Nanobody recognition of a Kribbella Hint domain protein

The target is a Hedgehog/Intein (Hint) domain-containing protein from Kribbella.

Target sequence: MSQPVAVSDLNPGDYVWDIGWTTPLFVTGVSTPMHPALETAGYLVVAGHRFLLTENHWSPREQKLTYRANKQLTLDDPAVAASIYGAPAGKERSMARTITTIKPTTV

Starting nanobody, numbered sequentially along the chain: EVQLVESGGGLVQPGGSLRLSCVGSGRLDDIFNTGWYRQAPGQEPEFLARIYYNGITAYADSVKGRFTISRDLAKSTVYLQMDYLKPEDTAVYYCNAADYRTDTLAWGQGTQVTVSS

Here is the predicted structure of the unmutated complex.
């Protein structure tokens, strides 16, 4: 089941959505910001990969997004998300599958 | 570009049912996923349900067992069946769709659902 999740409660391997995204972010980590003022103001840095819908694979580049620690995202059911998207290369230890080729971008 | 129109909202008593419809301008085979969301005044939008191109569904824990997402590909329509409605389900309900050709998200204009005795 999908549920709201605070940024401070994210774990590596989570699939999360923000409003306005077409695909989820696969979380690789959460860390404190380098800038001390952001840390004091209660921000965290979420690292992860976005699924590139038109290319039908995960971005090889890790992105970093800065959110307030209490920002709410939507946490996907990991079994459902893994069945649709798989995981970025080297991250699929317990959920490996390459189902992303079912609907190619060439139409 | 996909255009979406919601319908089926209205006033209903607690414990009642409604079926919302989300009609797309094209065939749904260009759509990677379709989702339902709701927003009550002064609140952030809430995810409810999503159906993917292959028929796999996902539900928010808050509506599990009461709401059912489904689709009719011939009619280019996605449905949200809402049963056992409660006053806290009162909100504007929106559908959206992710177009995999353009990697864009289309939203409907919303339909009001009011649950009151």
């Amino acid at each position: 089941m999908s549920q709201p999740v605070a940024v401070s409660d994210l774990n590596p391997g989570d699939y999360v959505w923000d409003i306005g995204w077409t695909t989820p972010l696969f979380v690789t980590g959460v860390s404190t910001p380098m800038h001390p003022a952001l840390e004091t103001a209660g921000y965290l840095v979420v690292a992860g990969h976005r699924f590139l819908l038109t290319e039908n694979h995960w971005s090889p580049r890790e992105q970093k997004l800065t959110y307030r620690a209490n920002k709410q995202l939507t946490l996907d059911d990991p079994a459902v998300a893994a069945s649709i998207y798989g995981a970025p290369a080297g991250k699929e230890r317990s959920m490996a599958r390459t189902i992303t080729t079912i609907k190619p971008t060439t139409v | 570009e996909v255009q979406l129109v919601e319908s089926g909202g209205g006033l209903v008593q607690p414990g009642g049912s409604l079926r919302l419809s989300c009609v797309g301008s094209g065939r749904l085979d260009d759509i990677f996923n379709t989702g339902w969301y709701r927003q009550a005044p002064g609140q952030e939008p809430e995810f409810l349900a999503r159906i993917y191109y292959n028929g796999i569904t996902a539900y928010a824990d808050s509506v599990k067992g009461r709401f059912t997402i489904s689709r009719d590909l011939a009619k280019s329509t996605v449905y949200l069946q809402m049963d056992y409605l409660k006053p806290e389900d009162t909100a504007v309900y929106y559908c959206n769709a992710a177009d995999y050709r353009t990697d864009t998200l289309a939203w409907g204009q919303g339909t009001q659902v009011t649950v009151s005795s």

All structures and changes in binding described here are computed predictions, and none is confirmed by measurement.

The first candidate carries R50F, and its computed binding falls far below that of the starting nanobody, which serves as the initial reference. R50, in CDR2, lies against target W17 and forms a salt bridge with target D76. Phenylalanine could in principle stack on a tryptophan, but it has no charge to offer an aspartate, and no reliable binding pose emerges.

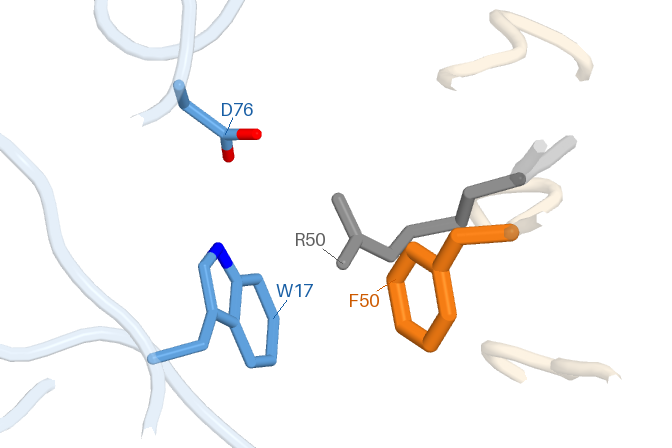
R50F beside target W17 and D76, with the old side chain in gray, the new one in orange and target residues in blue. Here and below, any dashes link polar atoms that lie close in one sampled model; the discussion ignores those that don't recur across predictions.

R50D, at the same position, is a much poorer predicted binder and also lacks a dependable pose. Aspartate is shorter than arginine and would bring a negative charge toward target D76. Repulsion may contribute, but the loss shared with phenylalanine is arginine's pairing of a long, flat-ended side chain with a positive charge.

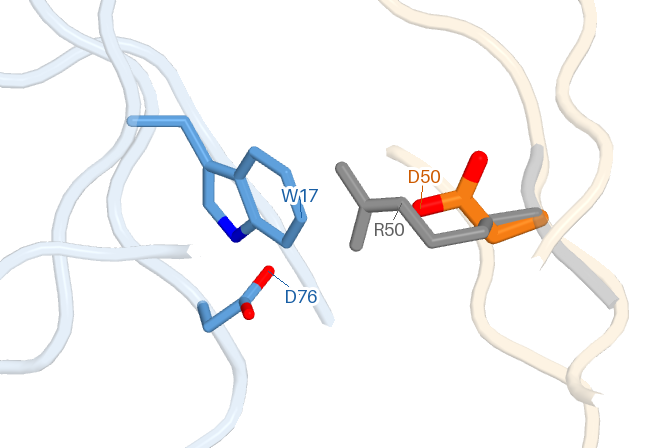
R50D superimposed on the reference pose, with target W17 and D76.

The substitution L28T is strongly disfavored by the calculation. L28, in CDR1, makes no lasting contact with the target, so the contacts do not explain why the threonine variant cannot be placed with confidence. The leucine may support the shape of its own loop.

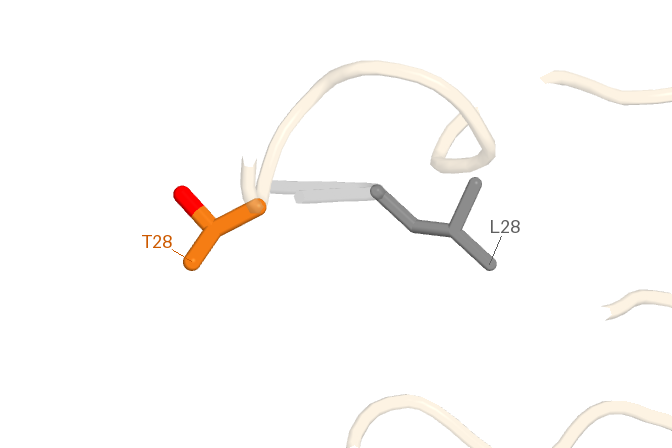
L28T superimposed on the reference pose, with no target residue near enough to show.

With D30N/R101K, computed binding goes up, and this candidate becomes the reference. Position 30, in CDR1, loses a negative charge and has no persistent target contact in either form. Position 101, in CDR3, stays positive and only grazes target T54, before and after. Further along CDR3, L105 gains a contact with target W21. That may reflect a small adjustment of the loop, but neither substitution can be credited separately.

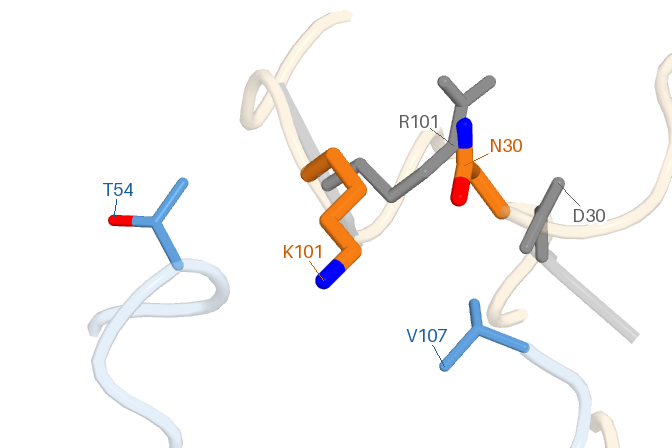
D30N/R101K, shown with target T54 and V107.

D103G is expected to reduce affinity sharply. In the reference, this CDR3 aspartate hydrogen-bonds to target T22 and rests against target L53. Glycine removes the side chain and makes the backbone more flexible, and the model no longer settles on a convincing complex. D103 probably helps to hold CDR3 against the target.

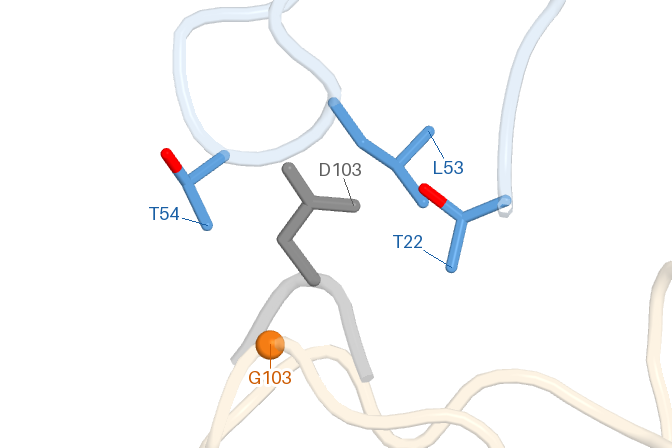
D103G superimposed on the reference pose, with target T22, L53 and T54.

Y100F leaves predicted binding essentially unchanged, so the reference stays. Both aromatic rings at this CDR3 position lie against target L53, which suggests that the tyrosine hydroxyl adds little. The contact between binder L105 and target W21 disappears without an evident cost, casting doubt on its role in the earlier gain.

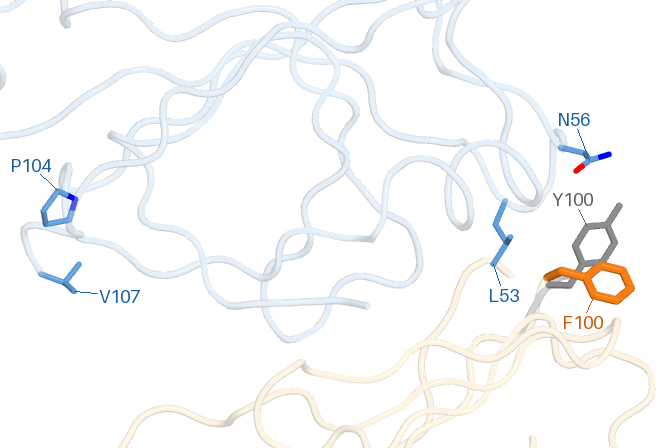
Y100F among target L53, N56, P104 and V107.

The next candidate, D29S, is a better predicted binder and takes over as the reference. The CDR1 aspartate has no stable target contact, and the serine merely brushes target P104. So light a touch hardly accounts for the result. As with D30N, an acidic side chain leaves CDR1, and the loop may benefit from carrying less negative charge.

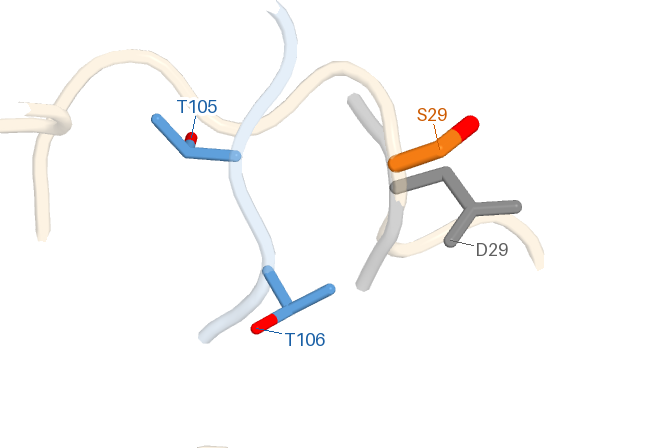
D29S near target T105 and T106.

For N33F, predicted binding is stronger, and the substitution is carried forward in a new reference. The CDR1 asparagine sits at the edge of contact with target W17, T22 and Y85, whereas phenylalanine packs directly on W17. An aromatic ring suits the broad, nonpolar face of a tryptophan better than a small polar amide does. Two more contacts appear: binder Y52 hydrogen-bonds to target Y85, and binder D61 meets target M1. The larger side chain thus seems to improve the fit beyond its own site.

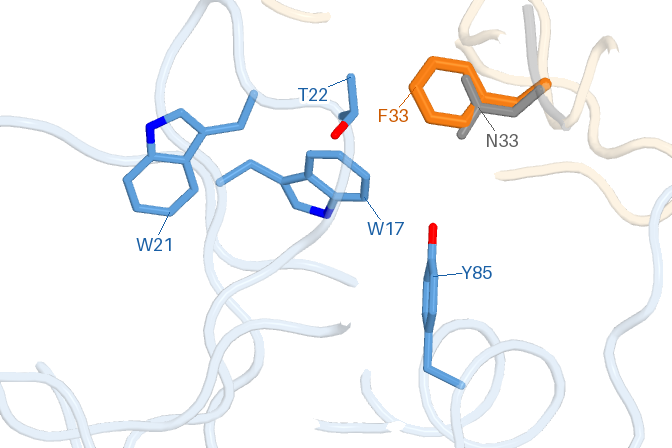
N33F with target W17, W21, T22 and Y85.

S29H/Y52L makes predicted binding much weaker. In the current reference, S29 has no sustained target contact, while Y52, in CDR2, lies against the target's helical residues I84 and Y85 and hydrogen-bonds to the latter. Leucine remains hydrophobic but has neither the ring nor the hydroxyl. No trustworthy pose is found. The loss of Y52 is the likelier cause, although the histidine may contribute.

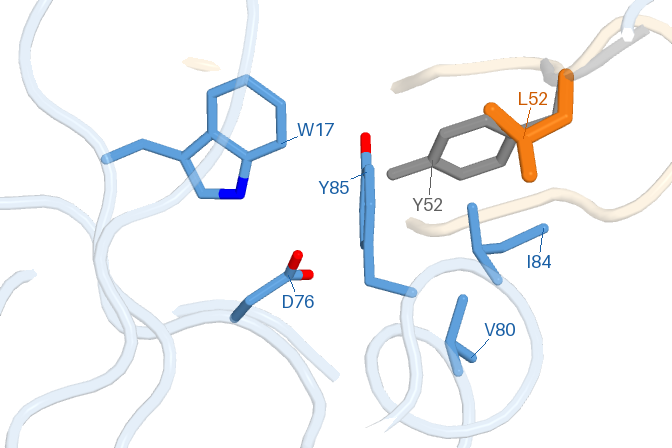
Y52L from the S29H/Y52L candidate, superimposed on the reference pose with target W17, D76, V80, I84 and Y85.

T57A is neutral in the calculation and is not retained. Threonine and alanine at this CDR2 position both make only glancing contact with target V80. Trimming away a hydroxyl and a methyl group apparently costs little where the side chain is scarcely engaged.

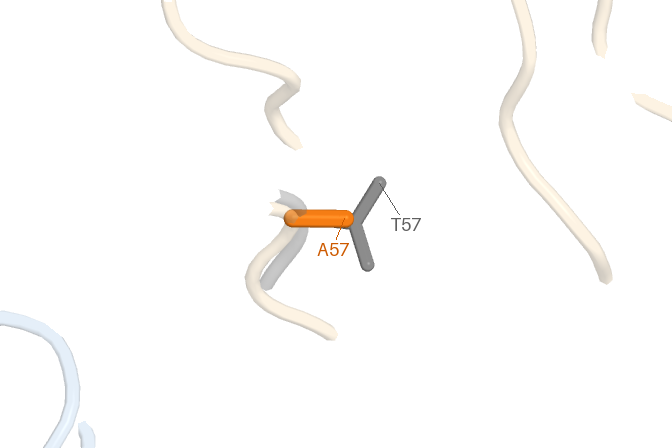
T57A, with no target residue near enough to show.

With Y53K/Y100D, computed binding stays about level, and the reference is kept. Binder Y53, in CDR2, touches target I102 in the starting design but has no steady partner by this stage, and lysine finds none either. Aspartate at position 100 still contacts target L53, despite being much smaller than tyrosine and charged. Together with Y100F, this suggests a permissive site, though the two substitutions here could offset each other.

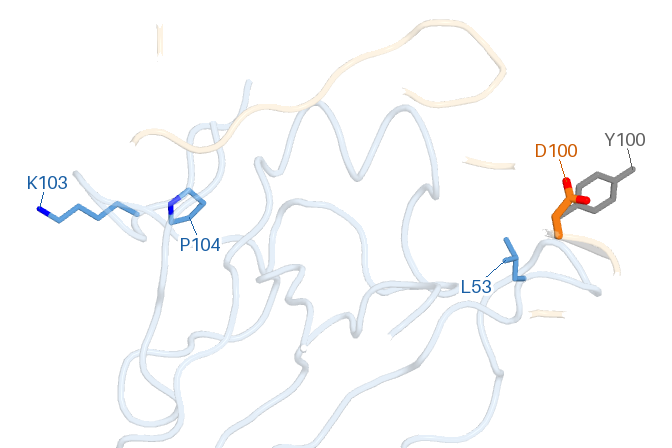
Y100D from the Y53K/Y100D candidate, with target L53, K103 and P104.

Y52S/D103L is a far poorer predicted binder. Serine keeps a hydroxyl at position 52, but is probably too short to cover target I84 and Y85 as tyrosine does. Leucine at position 103 resembles aspartate in shape, yet its side chain cannot hydrogen-bond to target T22. The complex has no well-defined pose, and with two anchors altered together, the loss cannot be divided between them.

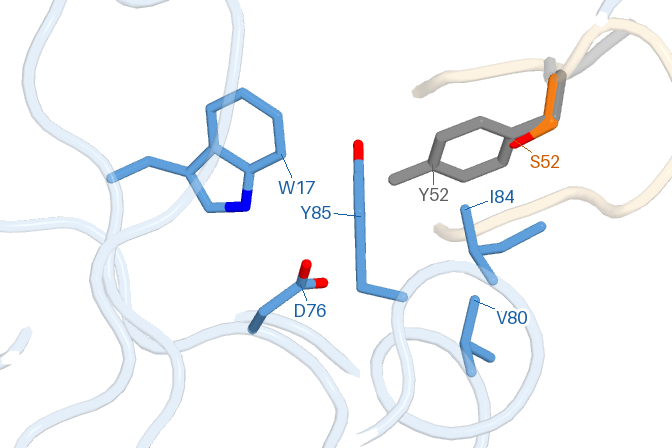
Y52S from the Y52S/D103L candidate, superimposed on the reference pose with target W17, D76, V80, I84 and Y85.

Y52F sends computed binding steeply down. The ring still rests on target I84 and Y85, but the hydrogen bond to Y85 is gone, as is the salt bridge between binder R50 and target D76. The tyrosine hydroxyl therefore appears to help organize a polar network that includes the neighboring arginine. The same chemical change is harmless at position 100, where no hydrogen bond to the target is at stake.

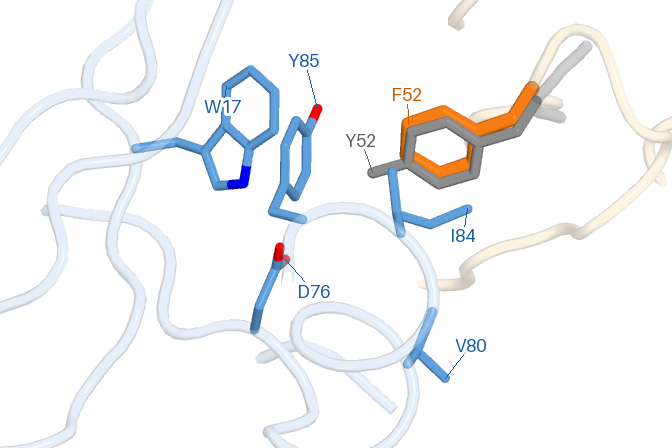
Y52F with target W17, D76, V80, I84 and Y85.

Y59F is expected to have little effect on affinity, and the reference stands. This CDR2 residue hydrogen-bonds to target S2 from backbone to backbone, an interaction that does not need the tyrosine hydroxyl and survives the substitution. Phenylalanine adds a contact with target M1, with no clear predicted benefit.

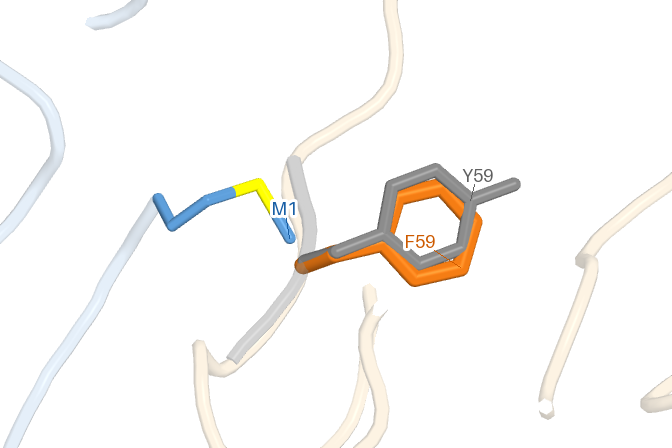
Y59F next to target M1.

R50G is heavily disfavored by the calculation. Glycine keeps neither the packing on target W17 nor the salt bridge to target D76. The hydrogen bond from binder Y52 to target Y85 also goes, along with the contact between framework P45 and target I19. Since glycine adds no bulk or charge, the absence of arginine is a plausible explanation for all the R50 results. Read alongside Y52F, it also suggests that R50 and Y52 support one another.

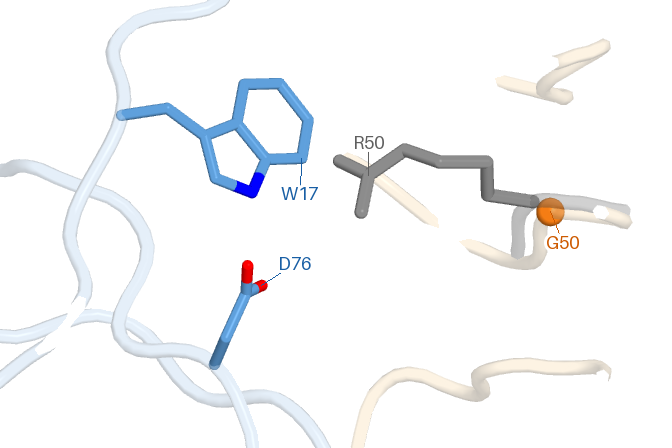
R50G with target W17 and D76.

With Y52N, predicted binding is far weaker, and no credible pose is obtained. Asparagine can form hydrogen bonds, but it lacks the reach and flat surface that tyrosine presents to target I84 and Y85. Taken together, the variants at this position imply that ring and hydroxyl are both needed.

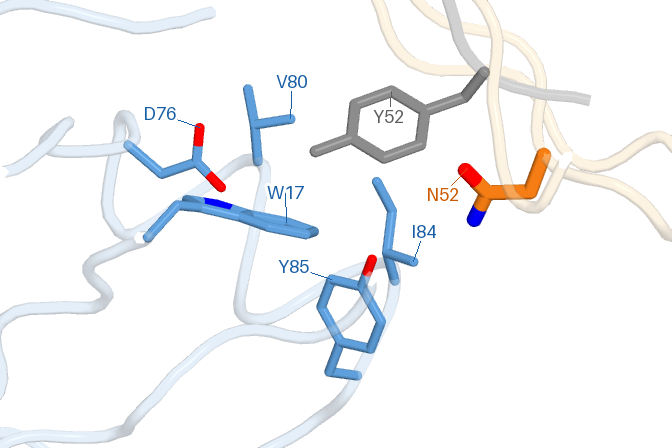
Y52N superimposed on the reference pose, with target W17, D76, V80, I84 and Y85.

The best design overall is the reference established by N33F, which carries D29S/D30N/N33F/R101K. It is a much better predicted binder than the starting nanobody, and its interface is modelled with confidence.

Final sequence: EVQLVESGGGLVQPGGSLRLSCVGSGRLSNIFFTGWYRQAPGQEPEFLARIYYNGITAYADSVKGRFTISRDLAKSTVYLQMDYLKPEDTAVYYCNAADYKTDTLAWGQGTQVTVSS

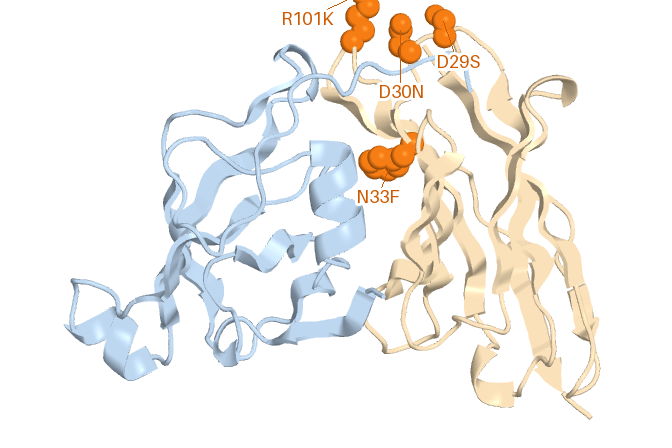
The final complex, with the target in pale blue, the nanobody in pale orange and the substituted side chains as orange spheres.

Against this target, the predictions favor a binder that covers W17 and the I84/Y85 patch while satisfying the polar groups around them. That calls for arginine at binder position 50, lying on target W17 and pairing with D76, and tyrosine at 52, packing on target I84 and Y85 and hydrogen-bonding to Y85. Phenylalanine at 33 adds aromatic contact with target W17, and aspartate at 103 ties CDR3 to target T22.

Other contacts persist in the models but are untested by substitution: binder F32 on target L53, I84 and Y85, binder I56 on target I84, framework Y37 and P45 around target I19, and framework F47 on target S2 and T74. Binder positions 59 and 61 hold target S2 through the backbone.

The calculations tolerate the changes tried at binder positions 53, 57, 59 and 100, and lean toward neutral over acidic residues at 29 and possibly 30. They disfavor replacing R50, Y52 or D103, even by a change as small as the loss of the Y52 hydroxyl. They also favor keeping L28, although it has no steady contact with the target.